Our target was a protein-disulfide reductase from Rhabditida, an order of nematodes. The site was a patch of loops and the beginning of a helix, with a tryptophan, a cysteine and a pair of prolines flanked by arginines.

The target's sequence was: MLLQRLAPSLQFTARRMASVFSGVPLKRNGGGSEDSSKLSNKVVGVYFSAHWCPPCRNFTPILKDFYDEISDDDFEIVFVSLDRSEGDLNTYLKEAHGKWLYVPFGDKNIESLSEKFGVSGIPALIILKPDGTVITKEGRAAVQSKPPKAALSSWKA

And we began with this minibinder of 82 residues: EPVYISIKEMDELLDRLLERFKEKRPGISMDEAIEKIRNHFYSQGDENVLLKEVYDYFVYYTLMLTGDSQLGFDIFEEVMAE

The two are predicted to dock like this:
């Protein structure tokens, strides 16, 4: 067993969306806990944001309108908050966010996801293929310049 | 409960925030960011501004310049405790 080569199987596993969010708890804004396996076969926007971030507060409603048009089309958002308290996170979710997924406050994966995607500023929107590979780190620009279905089609291509 | 401060009080606060930032990160210039914050509030034309908005802009620019949002929180709290 230890001498067997598993390189092809390990390569396929490393590309799955579940490996990006493996061990990451997820909740739905306005709902409960959801398993990351439900992100399989979806284009995922990983959204780094905070309530104290003035450009984020301007962008989040735009992202919500974008999401509401295409959320039924195999597109999902996972919000990763840099808020200082659970109260601020909850206020932000209530005031501005769509009914998408988020990482619970205080979770260790908030830092590890920021490092994984090389996030140095916010708002940041990283677009992932269904296999978890990065399509673009410029998702914010696409949301602001393209119709939602056109953007999603280009990301699925 | 929102807290408002005058433009004069905001200018004084921003000066103290800039001074404290320079003490903690002497190799990084915050001067342009502070001026962007002032001009944002001047352009609104109001005589009073929300303290929370000044805090939010300062923390945001501290993150953008240093990668460390906790630094922005700490500096603001230290200055307000004076």
């Amino acid at each position: 067993m230890l001498l067997q080569r598993l390189a092809p199987s390990l390569q396929f596993t490393a590309r799955r969306m579940a490996s990006v969010f493996s061990g990451v708890p997820l909740k739905r804004n306005g709902g409960g806990s959801e398993d990351s396996s439900k992100l399989s076969n979806k284009v995922v926007g990983v959204y780094f944001s905070a309530h104290w971030c003035p450009p984020c507060r301007n962008f989040t409603p735009i992202l919500k309108d974008f999401y509401d048009e295409i959320s039924d089309d195999d597109f999902e958002i996972v919000f990763v908050s840099l808020d200082r308290s659970e109260g601020d996170l909850n206020t932000y979710l209530k005031e501005a966010h769509g009914k998408w997924l988020y990482v619970p406050f205080g979770d260790k994966n908030i830092e590890s996801l920021s490092e994984k995607f090389g996030v140095s500023g916010i708002p940041a929107l990283i677009i992932l293929k269904p296999d978890g590979t990065v399509i673009t780190k410029e998702g914010r620009a696409a949301v602001q310049s393209k119709p939602p279905k056109a953007a999603l089609s280009s990301w699925k291509a | 409960e929102p807290v408002y401060i005058s433009i004069k009080e905001m200018d004084e606060l921003l000066d103290r925030l800039l001074e404290r930032f320079k003490e903690k990160r002497p190799g990084i210039s915050m001067d342009e960011a502070i001026e962007k914050i002032r001009n944002h509030f001047y352009s609104q034309g109001d005589e009073n501004v929300l303290l929370k908005e000044v805090y939010d802009y300062f923390v945001y620019y501290t993150l953008m310049l240093t990668g460390d949002s906790q630094l922005g929180f700490d500096i603001f709290e230290e200055v307000m405790a004076e």

On the target, Pro54, Pro55 and Arg57 were helical, while His51, Trp52, Cys53, Leu82, Arg84 and the stretch from Val119 to Ile122 lay in loops. All the structures and binding changes here were computed, and none was measured.

The binder met this site with its third and fourth helices. From helix 3, Glu53 and Asp56 formed salt bridges with the target's Arg57, Tyr55 hydrogen-bonded to its Arg84, and Tyr57 and Tyr60 lay against its Pro54. From helix 4, Phe73 and Glu77 also reached Arg84. The target's Trp52 was surrounded by binder residues Asp56, Val59, Tyr60, Leu63, Ser69 and Phe73. Each mutant was made from the running best and compared with it, beginning with this design.

Let's start with E53W, in helix 3. Predicted affinity decreased sharply. The binder's glutamate had paired with the target's Arg57, and tryptophan offered a bulky ring with no charge. Losing that salt bridge was a plausible cause, but the mutant could not be placed reliably on the target, so we can't say what the ring touched.

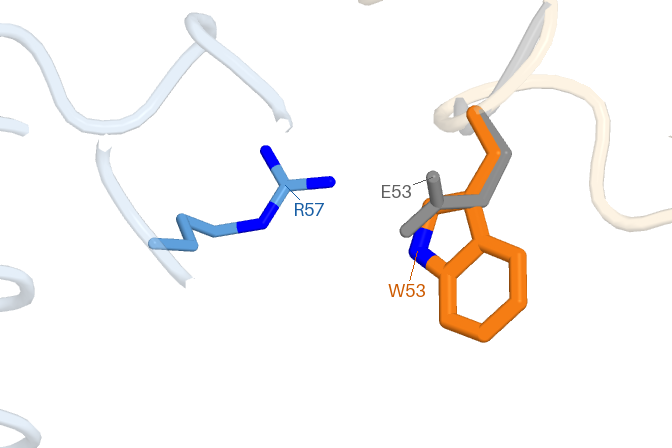
E53W is laid onto the earlier design's pose beside target Arg57, with the old side chain in gray, the new one in orange and the target's residues in blue. Only one of the repeated predictions is pictured each time, with dashes for its possible hydrogen bonds; the discussion ignores those that don't recur across predictions.

With E77D, in helix 4, predicted affinity increased greatly. Glutamate and aspartate both formed a salt bridge with the target's Arg84, so the contacts alone didn't explain the gain. Aspartate is shorter by a methylene group, and perhaps it held the charge in place with less flexibility to lose on binding. This mutant became the running best.

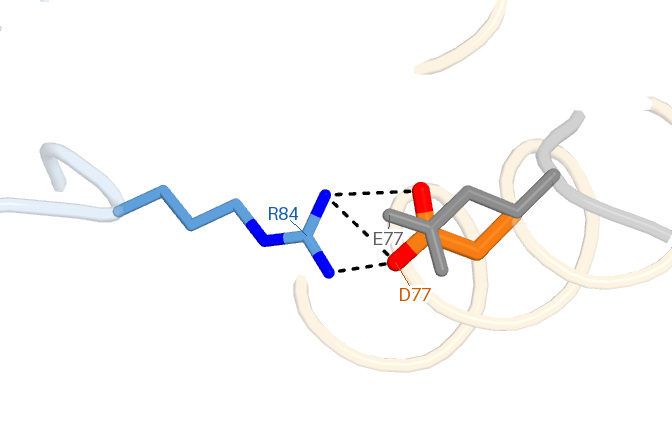
The E77D replacement is shown with target Arg84.

Back in helix 3, Y57W was predicted to be helpful. Tyrosine had rested on the target's Pro54, whereas tryptophan covered Pro55 as well, and the binder's Asp56 also came into contact with Pro54. Proline rings stack well on aromatic faces, so the broader indole probably suited this surface. We carried Trp57 forward along with Asp77.

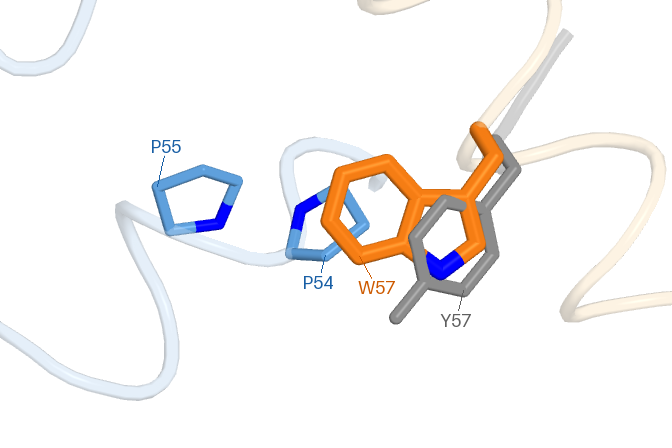
Y57W appears beside Pro54 and Pro55 of the target.

V59K, on the same helix, was far inferior by the score. Lysine touched the target's Trp52, as valine had, but other contacts gave way. The binder's Tyr55 lost its hydrogen bond to Arg84, its Ser69 left Trp52, and its Leu63 left the target's Leu82, which it touched in the running best. A long, charged side chain may have unsettled the packing around it.

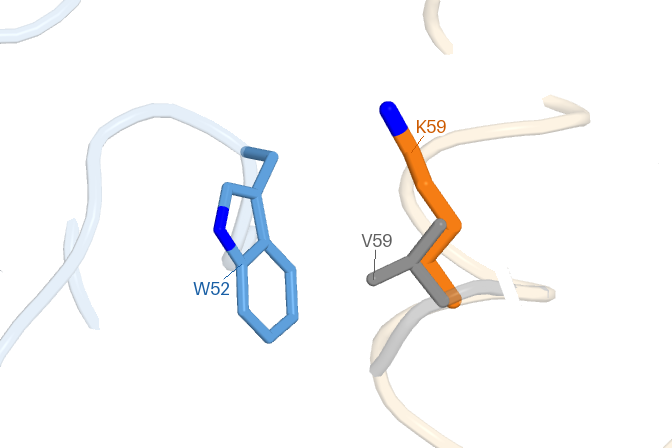
V59K is drawn with the target's Trp52.

At the same position, V59F was predicted to be very harmful. Phenylalanine kept the contact with target Trp52, yet the binder's Tyr55, Asp56 and Leu63 parted from Arg84, Pro54 and Leu82, respectively. So being hydrophobic wasn't enough here, and the ring probably needed more room than its neighbors could give.

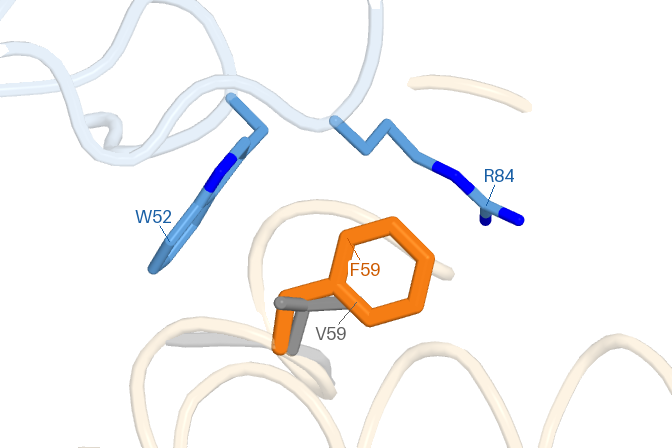
This close-up shows V59F and target Trp52.

G67P lay in the binder's loop between helices 3 and 4, and it brought a large decrease in predicted affinity. Glycine had only grazed the target's Ser120, and proline settled against it. But the binder's Glu53 lost its salt bridge, Ser69 came away from Trp52, and Met64 gave up a contact it had been making with the target's Gly121. Proline restricts the backbone far more than glycine does, so it may have reshaped the loop and shifted the helices.

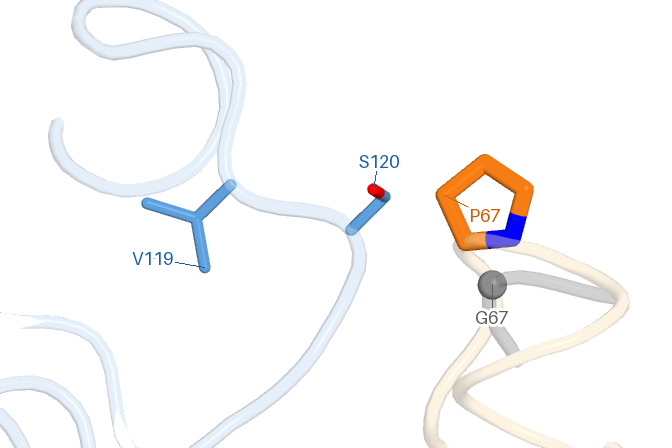
G67P is shown near target Val119 and Ser120.

Then came V59L, for which predicted affinity decreased steeply. Leucine still lay against the target's Trp52. Nearby, the binder's Leu63 traded target Leu82 for Ser120, while its Met64 lost Gly121 and its Ser69 lost Trp52. You might think of this as a conservative replacement, but leucine branches farther from the backbone than valine does, and that difference in shape may have mattered.

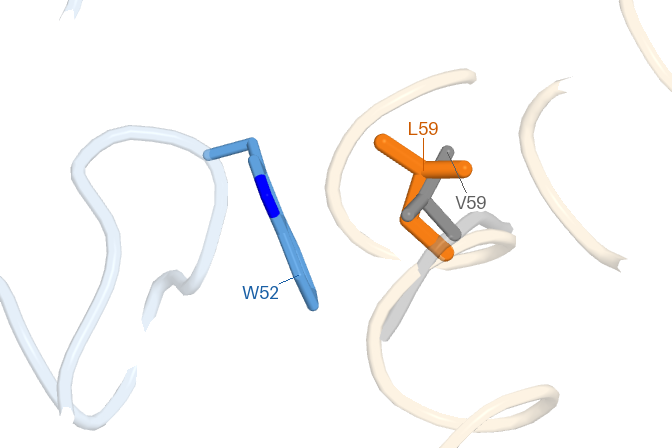
V59L appears next to Trp52 of the target.

D56Y, in helix 3, was predicted to be strongly harmful. Aspartate had touched the target's Trp52 and Pro54 while forming a salt bridge with Arg57. Tyrosine touched the same residues but could not pair charges, and the binder's Leu63 and Met64 slipped off Leu82 and Gly121. Contact with the arginine was apparently a poor substitute for an opposite charge.

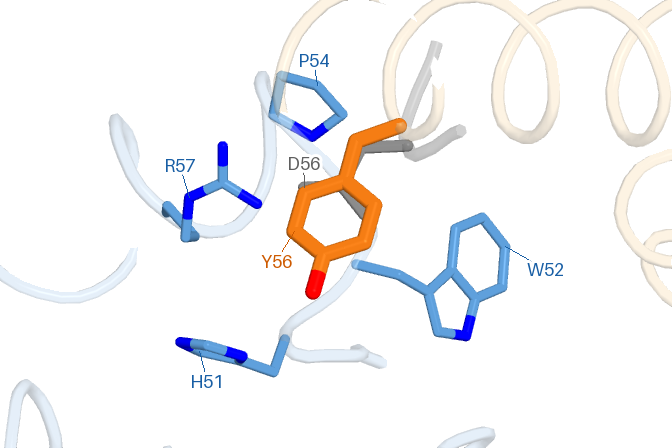
D56Y is drawn among target His51, Trp52, Pro54 and Arg57.

Farther along helix 3, L63Y increased predicted affinity. Leucine had sat against the target's Trp52, Leu82 and Ile122, and tyrosine kept all of these while reaching Gly121 too. The longer aromatic side chain seemed to fill this largely nonpolar space between the target's loops more completely. Tyr63 joined Trp57 and Asp77 in the running best.

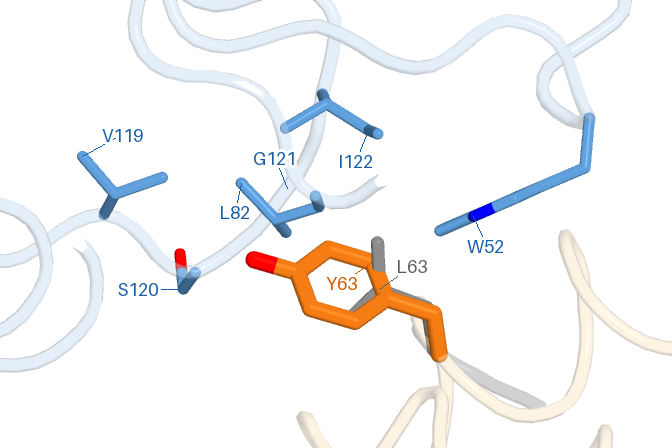
L63Y is shown with target Trp52, Leu82 and Val119 through Ile122.

Next door, M64Q was predicted to be harmless, though no real help. Glutamine preserved methionine's contact with the target's Gly121 and added a hydrogen bond to the backbone of Ile122. Why no gain? A polar group has to shed water to make such a bond, and the cost may have cancelled the benefit. Met64 stayed.

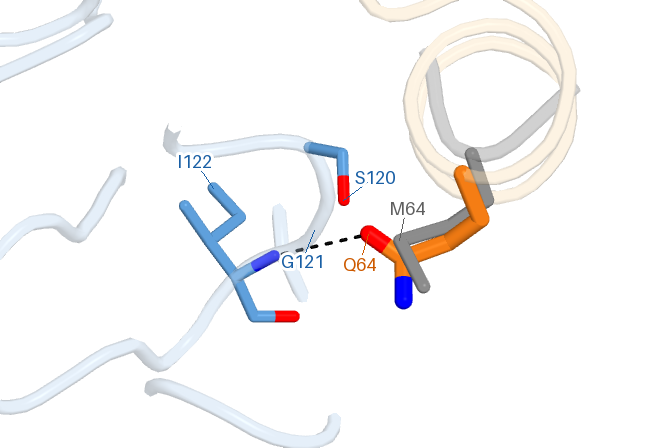
M64Q appears alongside target Ser120, Gly121 and Ile122.

The D56E mutant was inferior by the score. Glutamate retained the salt bridge to the target's Arg57 and the contact with Trp52, but no longer touched Pro54. The penalty was smaller than with tyrosine, which suggested that the charge did much of the work and that aspartate's shorter reach made for a closer fit.

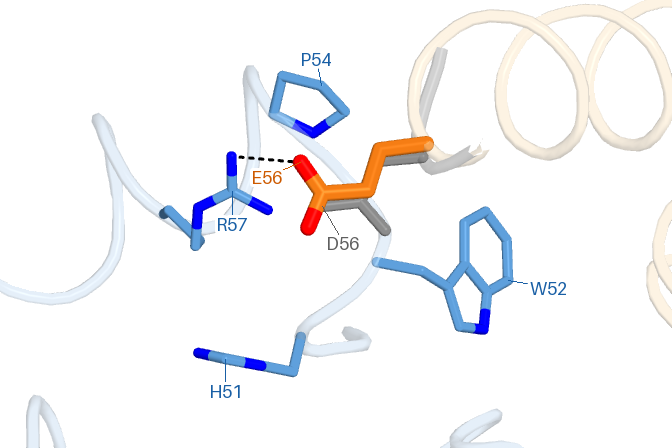
This view shows D56E with His51, Trp52, Pro54 and Arg57 of the target.

V59I left predicted affinity essentially unchanged. Isoleucine lay against target Trp52, the surrounding contacts survived, and the binder's Tyr63 picked up the target's Ser120. Like valine, and unlike lysine, phenylalanine or leucine, isoleucine branches at the beta carbon. That shape may explain the tolerance, although those others were tried before Tyr63 was present. The running best kept Val59.

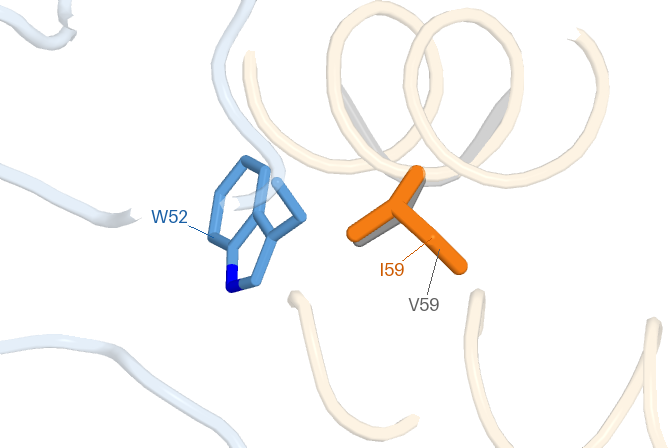
V59I is pictured with target Trp52.

With D56R, predicted affinity decreased greatly. The binder's new arginine still touched the target's Trp52 and Pro54, but it put a positive charge close to Arg57, where aspartate had supplied a negative one. Since the packing partners were the same, the likeliest explanation was that attraction had turned into repulsion.

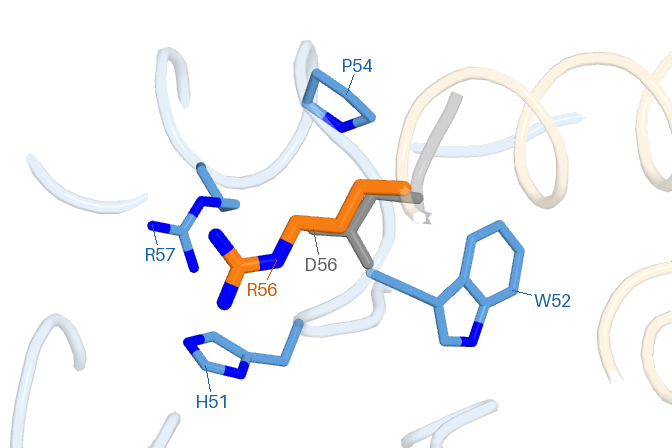
D56R is shown amid target His51, Trp52, Pro54 and Arg57.

Over in helix 4, F73A was far inferior by the score. Phenylalanine had spanned the target's Trp52 and Arg84, and alanine touched only the arginine. The binder's Ser69 also lost Trp52, and its Asp77 lost the salt bridge to Arg84. The ring may therefore have both covered the tryptophan and steadied the arginine for its acidic partner.

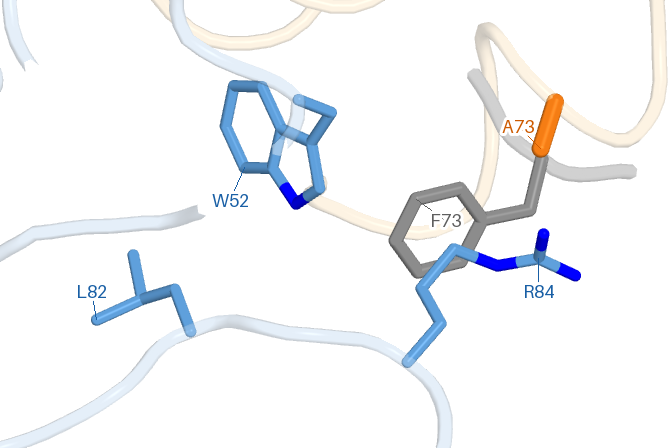
F73A is drawn with target Trp52, Leu82 and Arg84.

Y60M, in helix 3, was predicted to be very harmful. Tyrosine had stretched across the target's Trp52, Cys53, Pro54 and Pro55. Methionine reached the tryptophan and prolines but missed the cysteine, and the binder's Met64 and Ser69 drew away from Gly121 and Trp52. A slim, flexible chain presumably couldn't support this region as a flat, rigid ring had.

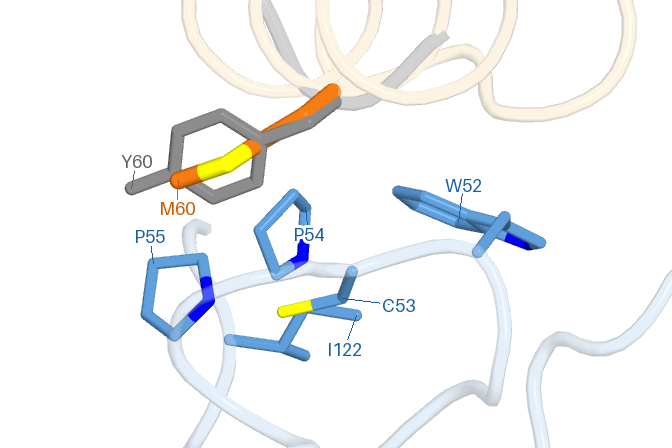
Y60M appears with target Trp52, Cys53, Pro54, Pro55 and Ile122.

For D56I, the result was a large decrease in predicted affinity. Isoleucine stayed against the target's Trp52 and Pro54, but the salt bridge to Arg57 was gone. The binder's Tyr55 also lost its hydrogen bond to Arg84, and its Trp57 lost Pro55. Again, packing without a negative charge seemed insufficient at this position.

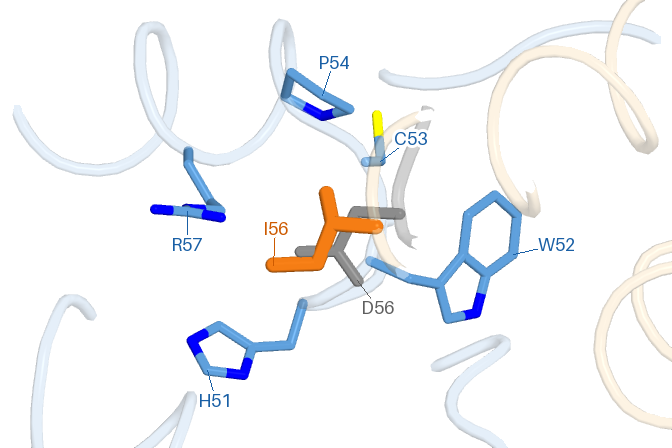
D56I is pictured with target His51, Trp52, Cys53, Pro54 and Arg57.

So the best design overall was Y57W/L63Y/E77D. It was far superior to the start by the score, and its interface was predicted with confidence.

Its sequence was: EPVYISIKEMDELLDRLLERFKEKRPGISMDEAIEKIRNHFYSQGDENVLLKEVYDWFVYYTYMLTGDSQLGFDIFDEVMAE

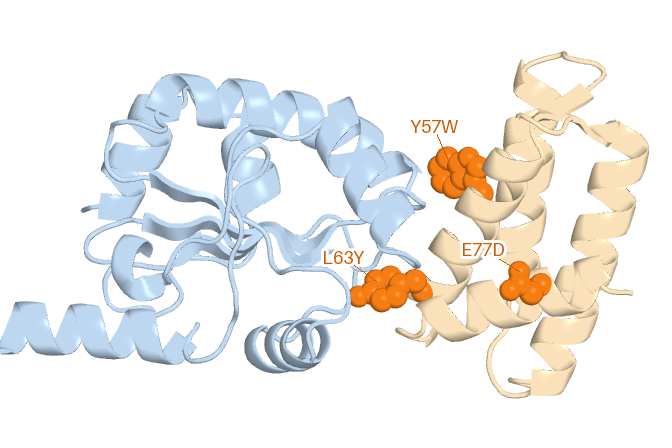
The whole final complex is shown with the target in pale blue, the binder in pale orange and the Y57W/L63Y/E77D side chains as orange spheres.

What, then, did this target want from a binder? The predictions favored aromatic rings over the nonpolar part of the site. On the binder, that meant Trp57 across the target's prolines, Tyr60 along Trp52 through Pro55, Tyr63 among Trp52, Leu82, Gly121 and Ile122, and Phe73 between Trp52 and Arg84. At binder position 59 they favored a beta-branched hydrophobic residue, valine or isoleucine, while position 64 accepted either methionine or glutamine.

They also favored acids facing the target's arginines: the binder's Glu53 and Asp56 for Arg57, and its Asp77 for Arg84, with aspartate preferred to glutamate at both 56 and 77. The binder's Tyr55 and Ser69 were never varied, but their contacts often disappeared in mutants that fared badly.

And the things to avoid, by these predictions, were removing or reversing those negative charges, giving up the rings at binder positions 60 and 73, putting lysine, leucine or phenylalanine at 59, and replacing the loop's Gly67 with proline. Added bulk was favored where it reached more of the target and left the neighboring contacts intact.